The starting design was a 79-residue minibinder that laid its first and third helices against a largely helical target, the SAV-6107-like HEPN domain-containing protein from Neomicrococcus. All structures and binding changes described here came from a prediction model, and none was measured.

Target: MARGIFGTWRANRREAKELGNGVWRRAHDRYVRALDRFHQILEQEAFTEENAEFHNAMVSLANECVDVLPSVRAICVRAQELWPSEENNIPGPGVEIHRELSHTANDLAQAAQALAMAFLQKSSGVVVLDPQESAESGPAASVRRRVAAVTDGVERAEAKLAAVA

Starting design: MTEIELIQKLWWFSYALYRSVYASKKQLKELIKLYPEVSSFSDTKNPAIRKGKAQAADRAIRVIKMARDNDDDDDDDDD

The two are predicted to dock like this:
Amino acid sequence: MARGIFGTWRANRREAKELGNGVWRRAHDRYVRALDRFHQILEQEAFTEENAEFHNAMVSLANECVDVLPSVRAICVRAQELWPSEENNIPGPGVEIHRELSHTANDLAQAAQALAMAFLQKSSGVVVLDPQESAESGPAASVRRRVAAVTDGVERAEAKLAAVA
Amino acid sequence: MTEIELIQKLWWFSYALYRSVYASKKQLKELIKLYPEVSSFSDTKNPAIRKGKAQAADRAIRVIKMARDNDDDDDDDDD
């Protein structure tokens, strides 16, 4: 059961107050904006009988990225406790953690871009002319790789936080 | 509006309310009205459409419960 989603809602209100007004809030907000963009692209593209299987797979990936948000937020809250930031400064021990979070948000933004490209290719009906390309290089695979990179990036940020906290 | 469009709209509204930043009593009332409309098409024979409906319904139910549990509503009309 996805009981964690309900707990996430309550935690989000409290954790938003704990993020401060510096780099950790902005890192959190960058992930949220990329998450919003991914969802906006799905909402803008028609869900149809023809694309339902692809659309469902992308919704499943969106849900994975939503499930990552509590971890991103927890990292940012903890980092704000350890290395408070008010503006643009990143305290030395936190630099690597902030870098991993920035890469993670960028990977999610790239996943959203790949999703937009995938819908454009499907709507055009153009067949790929290179029959030797593997199915793993298709539009769905590109989105999956970026979403997997999101999960990997958060795990690296968590590991770096644990090493210095 | 078609069943397919309703499924997508339900999922989108559920995401917006999940974020809580955009939640409002008006949006919650819209979600509560929309959920039964989607559920009334439960007999579609297309498996992919049925899966899309199930994903949207599951998110919507969880969000409705979270919103009602977290709302400091002064309404004393208990069920």

Helix 1 supplied most of the contacts. Its Ile4, Ile7 and Gln8 gathered around the target's loop residue Phe47, while Trp11, Trp12 and Tyr15 surrounded the target's His39, and Arg19 formed a salt bridge with the target's Asp36. Helix 3 ran from Ala48, beside the target's Asn56, to Met66 and Ala67, against the target's Trp9. Each trial mutated the binder and was compared with the reference, the best design up to that point.

Trial 1 changed Trp12 to Gln, and interaction with the target was predicted to be disfavoured. The indole had rested against the target's His39, Gln40 and Glu43, whereas the variant could not be placed with confidence. A flexible amide was probably a poor substitute for that broad, flat surface.

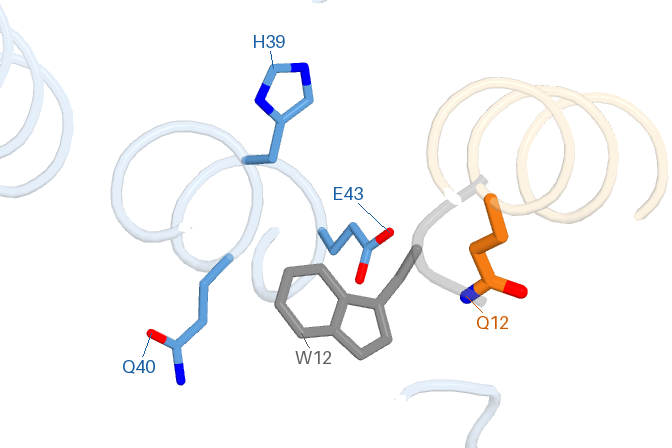
Trp12 to Gln near the target's His39, Gln40 and Glu43, with the old side chain gray, the new one orange and target residues blue. These views use one predicted model apiece and draw its polar contacts as dashes; only those that persist from model to model count as bonds in the text.

Trial 2 combined Gln8 to His, Ala16 to Arg and Asp74 to Leu, and the modelled complex seemed more tightly bound. Gln8 had hydrogen-bonded to the target backbone at Leu42, Glu43, Glu45 and Phe47. His8 kept only the Glu43 bond, but lay against both Glu43 and Phe47. Leu74 gave the acidic tail a hydrophobic contact with the target's Phe6, while Arg16 found no steady partner. The credit could not be divided, and all three mutations entered the reference.

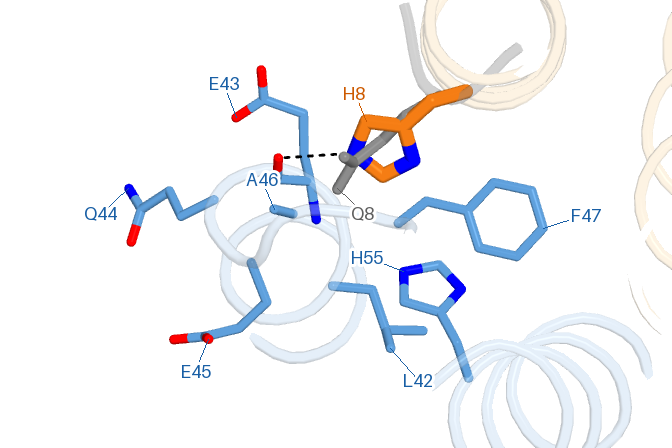
Gln8 to His beside the target's Leu42, Glu43, Glu45 and Phe47.

Trial 3 paired Ile4 to Ala with Ala67 to Gly, and this was probably a far weaker binder than the reference. Ile4 had leaned on the target's Phe47 and Ala67 on its Trp9. Both contacts vanished, and the binder adopted a different pose, with the Ala4 backbone bonded to the target's Asn56. Stripping nonpolar surface from both ends of the interface may have left too little to fix its position.

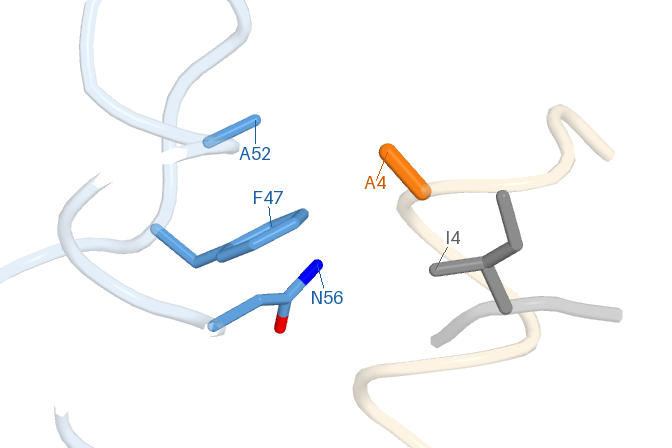
Ile4 to Ala, with the old binder laid onto the new pose, near the target's Phe47, Ala52 and Asn56.

Trial 4 changed Tyr22 to Phe, which was predicted to bind about as well as the reference. Either ring sat against the target's Arg13, suggesting that the hydroxyl added little in this loop. The reference kept Tyr22.

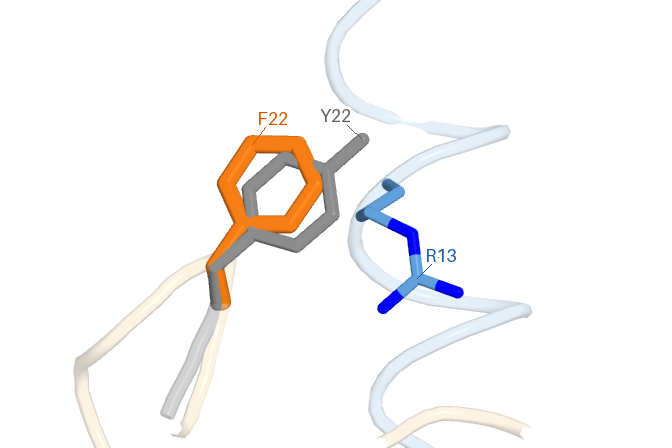
Tyr22 to Phe beside the target's Arg13.

Trial 5 took Gly52 to His, and the computed interaction was strongly disfavoured. Gly52, in helix 3, had only grazed the target's Phe47 and Asn56. His52 reached Phe47, but the pose shifted and the binder's Ile7, His8 and Ile49 all lost that ring. The glycine apparently left room for Phe47 to settle among them.

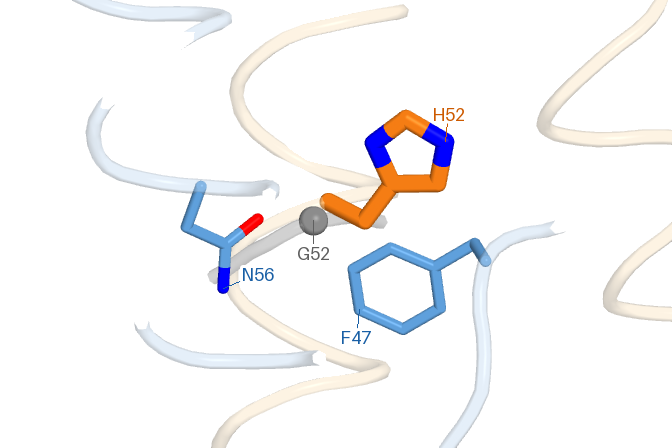
Gly52 to His near the target's Phe47 and Asn56.

With Tyr15 to Leu and Gln55 to Gly in trial 6, the predicted complex seemed much more loosely bound, and no reliable pose emerged. Tyr15 had touched the target's Leu35, His39 and Val66 and hydrogen-bonded to Asp36. Gln55 had met the target's Val59 and the backbone of Asn56. Leucine cannot supply that hydrogen bond, and glycine removes a side chain while tending to weaken a helix, so either could have been responsible.

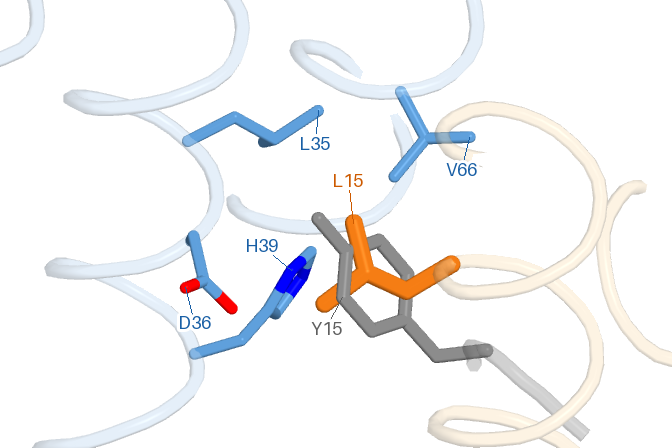
Tyr15 to Leu among the target's Leu35, Asp36, His39 and Val66.

Trial 7 brought together Val21 to Gly, Lys51 to Thr and Asp69 to Lys, giving a much weaker predicted binder. Gly21 lost the valine's contact with the target's Arg13. Thr51 still met the target's Asn56, and position 69 had no steady partner before or after. The pose shifted, loosening the binder's hold on the target's Thr8 and Trp9. Valine may have braced this end, though its role was not isolated.

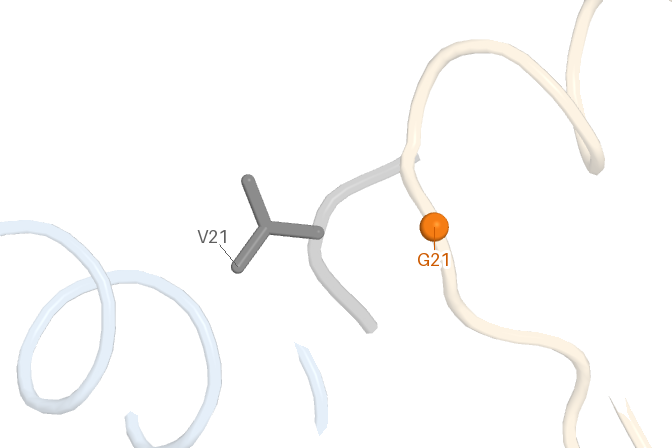
Val21 to Gly, with the old binder laid onto the new pose and no target residue close enough to draw.

Trial 8 introduced Leu17 to Phe, Ile49 to Phe and Asp73 to Glu, and the variant was expected to bind far worse. Leu17 had made a backbone hydrogen bond to the target's Trp9, Ile49 had fitted against its Phe47 and Glu49, and Asp73 had brushed its Arg10. All three side chains grew, so crowding was plausible, but without a trustworthy pose the cause stayed open.

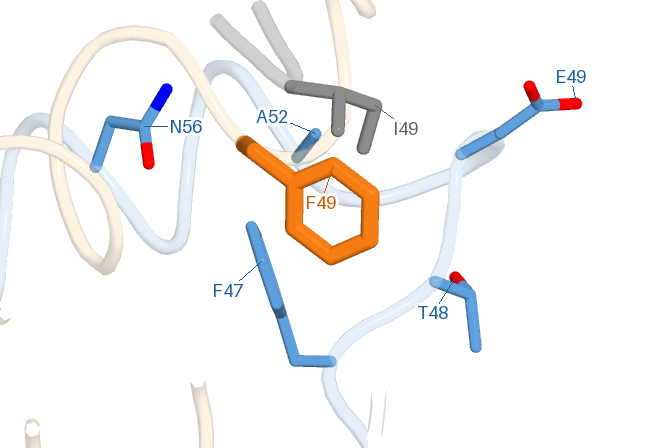
Ile49 to Phe, with the variant laid onto the earlier pose, near the target's Phe47 and Glu49.

In trial 9, Trp12 to Phe was predicted to favour the interaction. The smaller ring kept the target's His39 and Glu43 and traded Gln40 for Leu42, which the binder's Trp11 relinquished. Taken with the glutamine result, this suggested that the site suited an aromatic ring, with a compact one fitting better toward the leucine. Phe12 joined the reference.

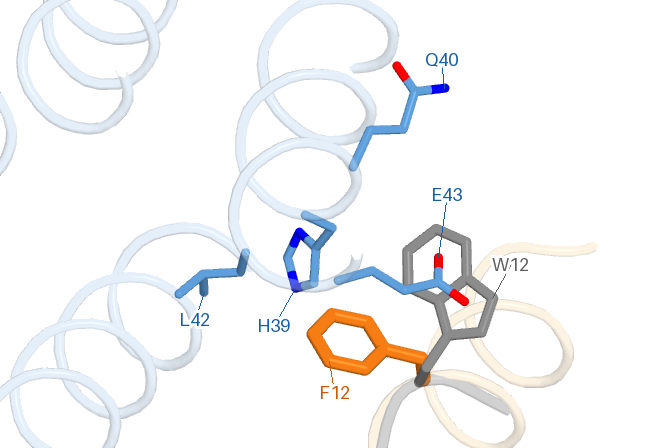
Trp12 to Phe among the target's His39, Gln40, Leu42 and Glu43.

With Ala48 to Asn in trial 10, the modelled complex seemed about as tightly bound. Like alanine, asparagine sat on the target's Ala52 and Glu53, with its backbone hydrogen-bonded to Asn56. The amide added no bond of its own, and Ala48 stayed.

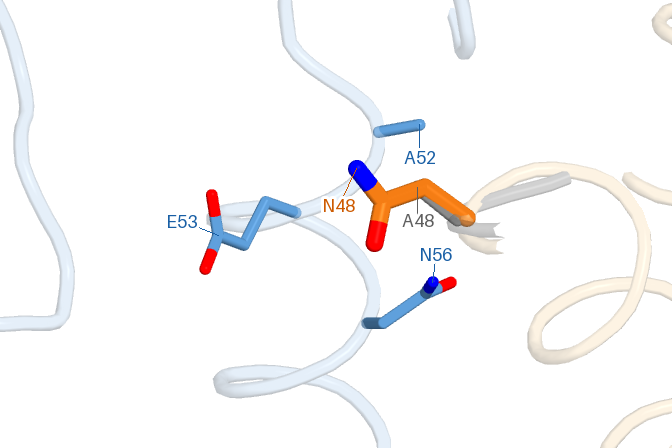
Ala48 to Asn beside the target's Ala52, Glu53 and Asn56.

Trial 11 coupled Arg19 to Gly with Asp73 to Glu and probably made a far weaker binder. Arg19 had lain on the target's Val32 and paired with Asp36, and Asp73 by now formed salt bridges with the target's Arg10 and Arg13. The variant had no dependable pose. Glycine necessarily removed a salt bridge, but the longer acid may also have fitted badly.

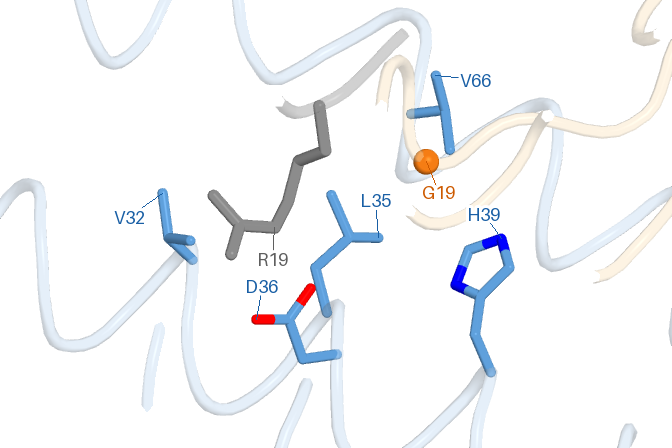
Arg19 to Gly, with the variant laid onto the earlier pose, near the target's Val32 and Asp36.

Trial 12 combined Arg19 to Ala, Asn46 to Asp and Ala48 to Val, and computed binding was much worse. Ala19 gave up the target's Val32 and Asp36 and only skimmed Leu69 and Arg73. Asp46 lost a faint contact with the target's Glu49, whose charge may have repelled it. Val48 kept alanine's contacts, though the binder's neighbouring Ile49 and Lys51 lost theirs. Losing Arg19 was again a plausible cause, though not a proven one.

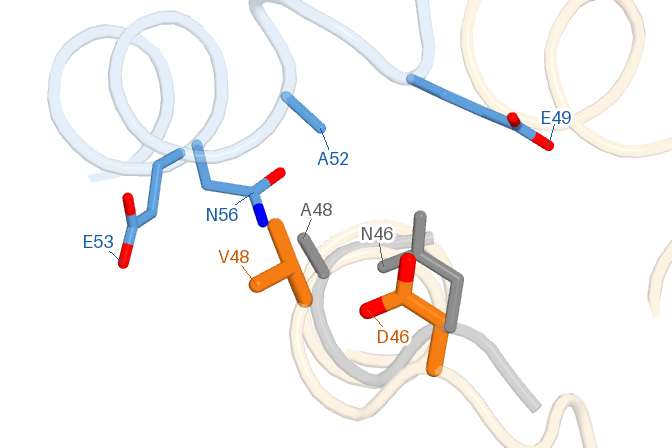
Ala48 to Val and Asn46 to Asp near the target's Glu49, Ala52, Glu53 and Asn56.

Trial 13 changed Ala48 to Gly, and the predicted interaction was disfavoured. The backbone bond to the target's Asn56 survived, but the packing against Ala52 and Glu53 did not. Since asparagine had been tolerated, the position seemed to need at least a beta carbon, for contact or for helix stability.

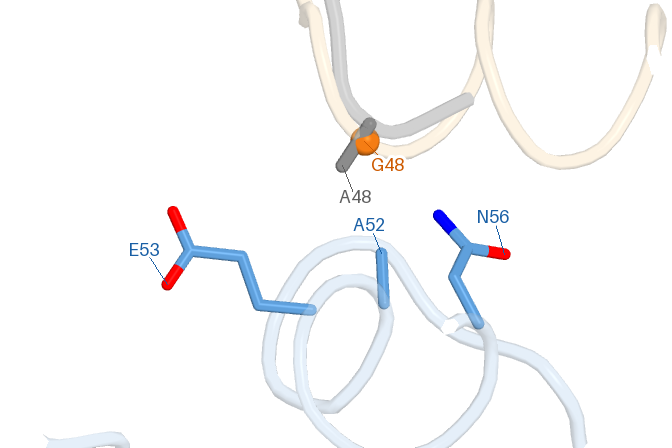
Ala48 to Gly beside the target's Ala52, Glu53 and Asn56.

With Trp11 to Tyr and Asp69 to Lys in trial 14, the computed complex seemed more tightly bound. Tyr11 retained the tryptophan's contacts with the target's Val59 and Asn63 and added a hydrogen bond to Asn63. Lys69 reached the target's Thr8, where aspartate had had no steady partner. The phenol seemed well matched to this partly polar patch, although either mutation could have contributed. Both were carried forward.

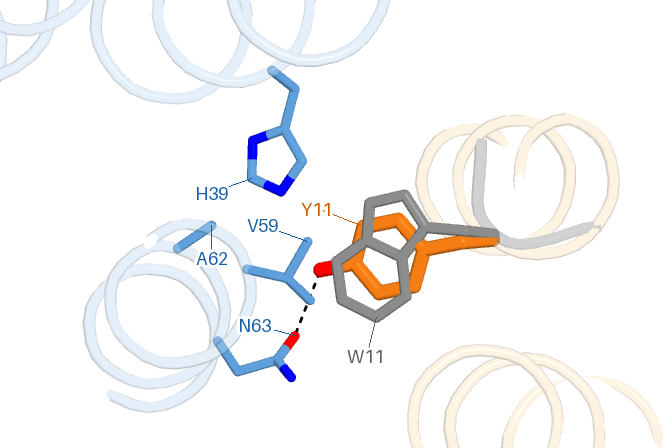
Trp11 to Tyr among the target's His39, Val59, Ala62 and Asn63.

Trial 15 paired Leu28 to Phe with Arg59 to Ile, and this was predicted to be about as good a binder as the reference. Phe28, in helix 2, turned a glancing contact with the target's Trp9 into a fuller one. Ile59 gave up the arginine's hydrogen bond to the target's Asn63 and hardly reached Val66. Gain and loss may have cancelled, and neither mutation was kept.

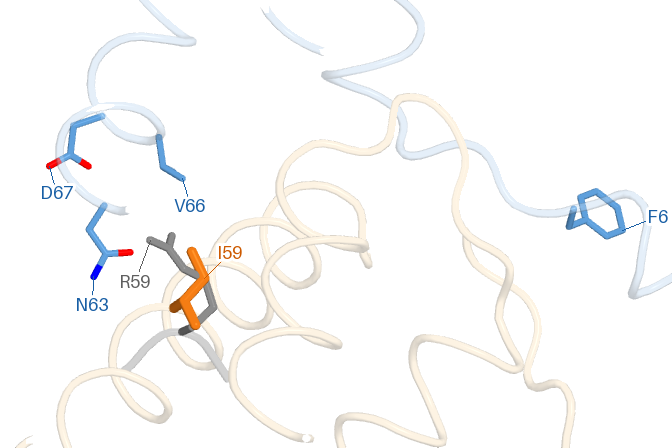
Arg59 to Ile near the target's Phe6, Asn63, Val66 and Asp67.

Trial 16 combined Gln55 to Phe with Arg59 to Met, and the variant was predicted to bind better. Gln55 had hydrogen-bonded to the target's Ser60 and the backbone of Asn56. Phe55 instead spread across Asn56, Val59 and Ser60, while Met59 lost the Asn63 bond and made little contact. Broader ring packing may have outweighed the lost bonds, though the mutations were not separated. Both were kept.

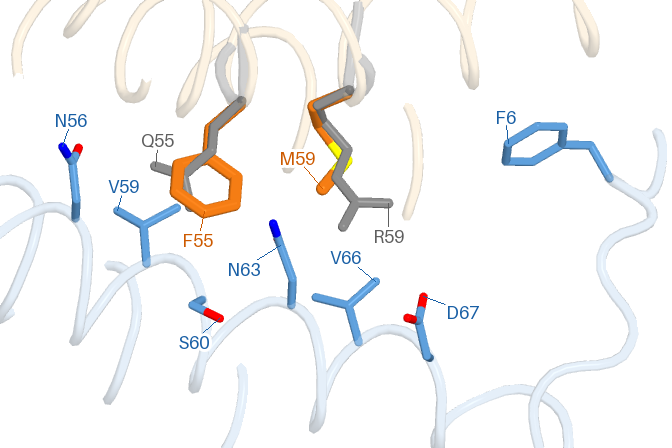
Gln55 to Phe and Arg59 to Met near the target's Asn56, Val59, Ser60 and Asn63.

This was the best design of the run, with a confidently modelled interface and far better predicted binding than the start. It carried His8, Tyr11, Phe12, Arg16, Phe55, Met59, Lys69 and Leu74, and its Arg16 now formed a salt bridge with the target's Glu43.

Final design: MTEIELIHKLYFFSYRLYRSVYASKKQLKELIKLYPEVSSFSDTKNPAIRKGKAFAADMAIRVIKMARKNDDDLDDDDD

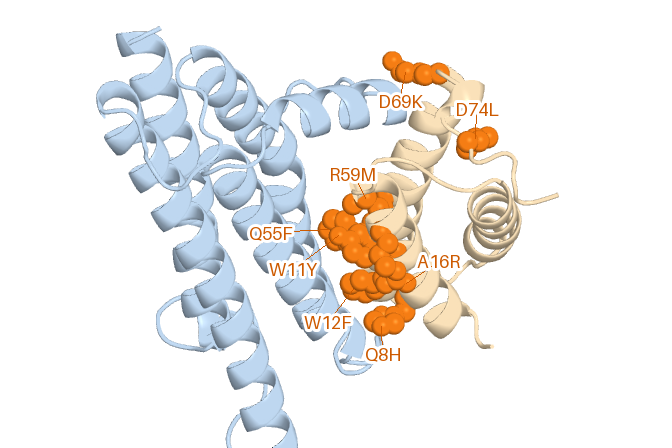
The whole final complex, with the target pale blue, the binder pale orange and side chains that differ from the start as orange spheres.

For this target, the predictions favour an aromatic centre, with the binder's Tyr11, Phe12 and Tyr15 around the target's His39 and Phe55 over its Val59. The tyrosines also offer hydroxyls to the target's Asn63 and Asp36. At one end, the binder's Ile4, Ile7, His8 and Ile49 should enclose the target's Phe47, with Gly52 leaving room and a modest side chain at position 48. At the other, the favoured designs cover the target's Trp9 with nonpolar residues such as Met66 and Ala67. They also match charges, setting the binder's Arg16 and Arg19 against the target's Glu43 and Asp36, and its Asp72 and Asp73 near the target's Arg10 and Arg13. Single mutations argue against glutamine at binder position 12, glycine at 48 and a bulky residue at 52. Combined mutations suggest, less firmly, avoiding the loss of Ile4, Tyr15, Arg19 or Val21.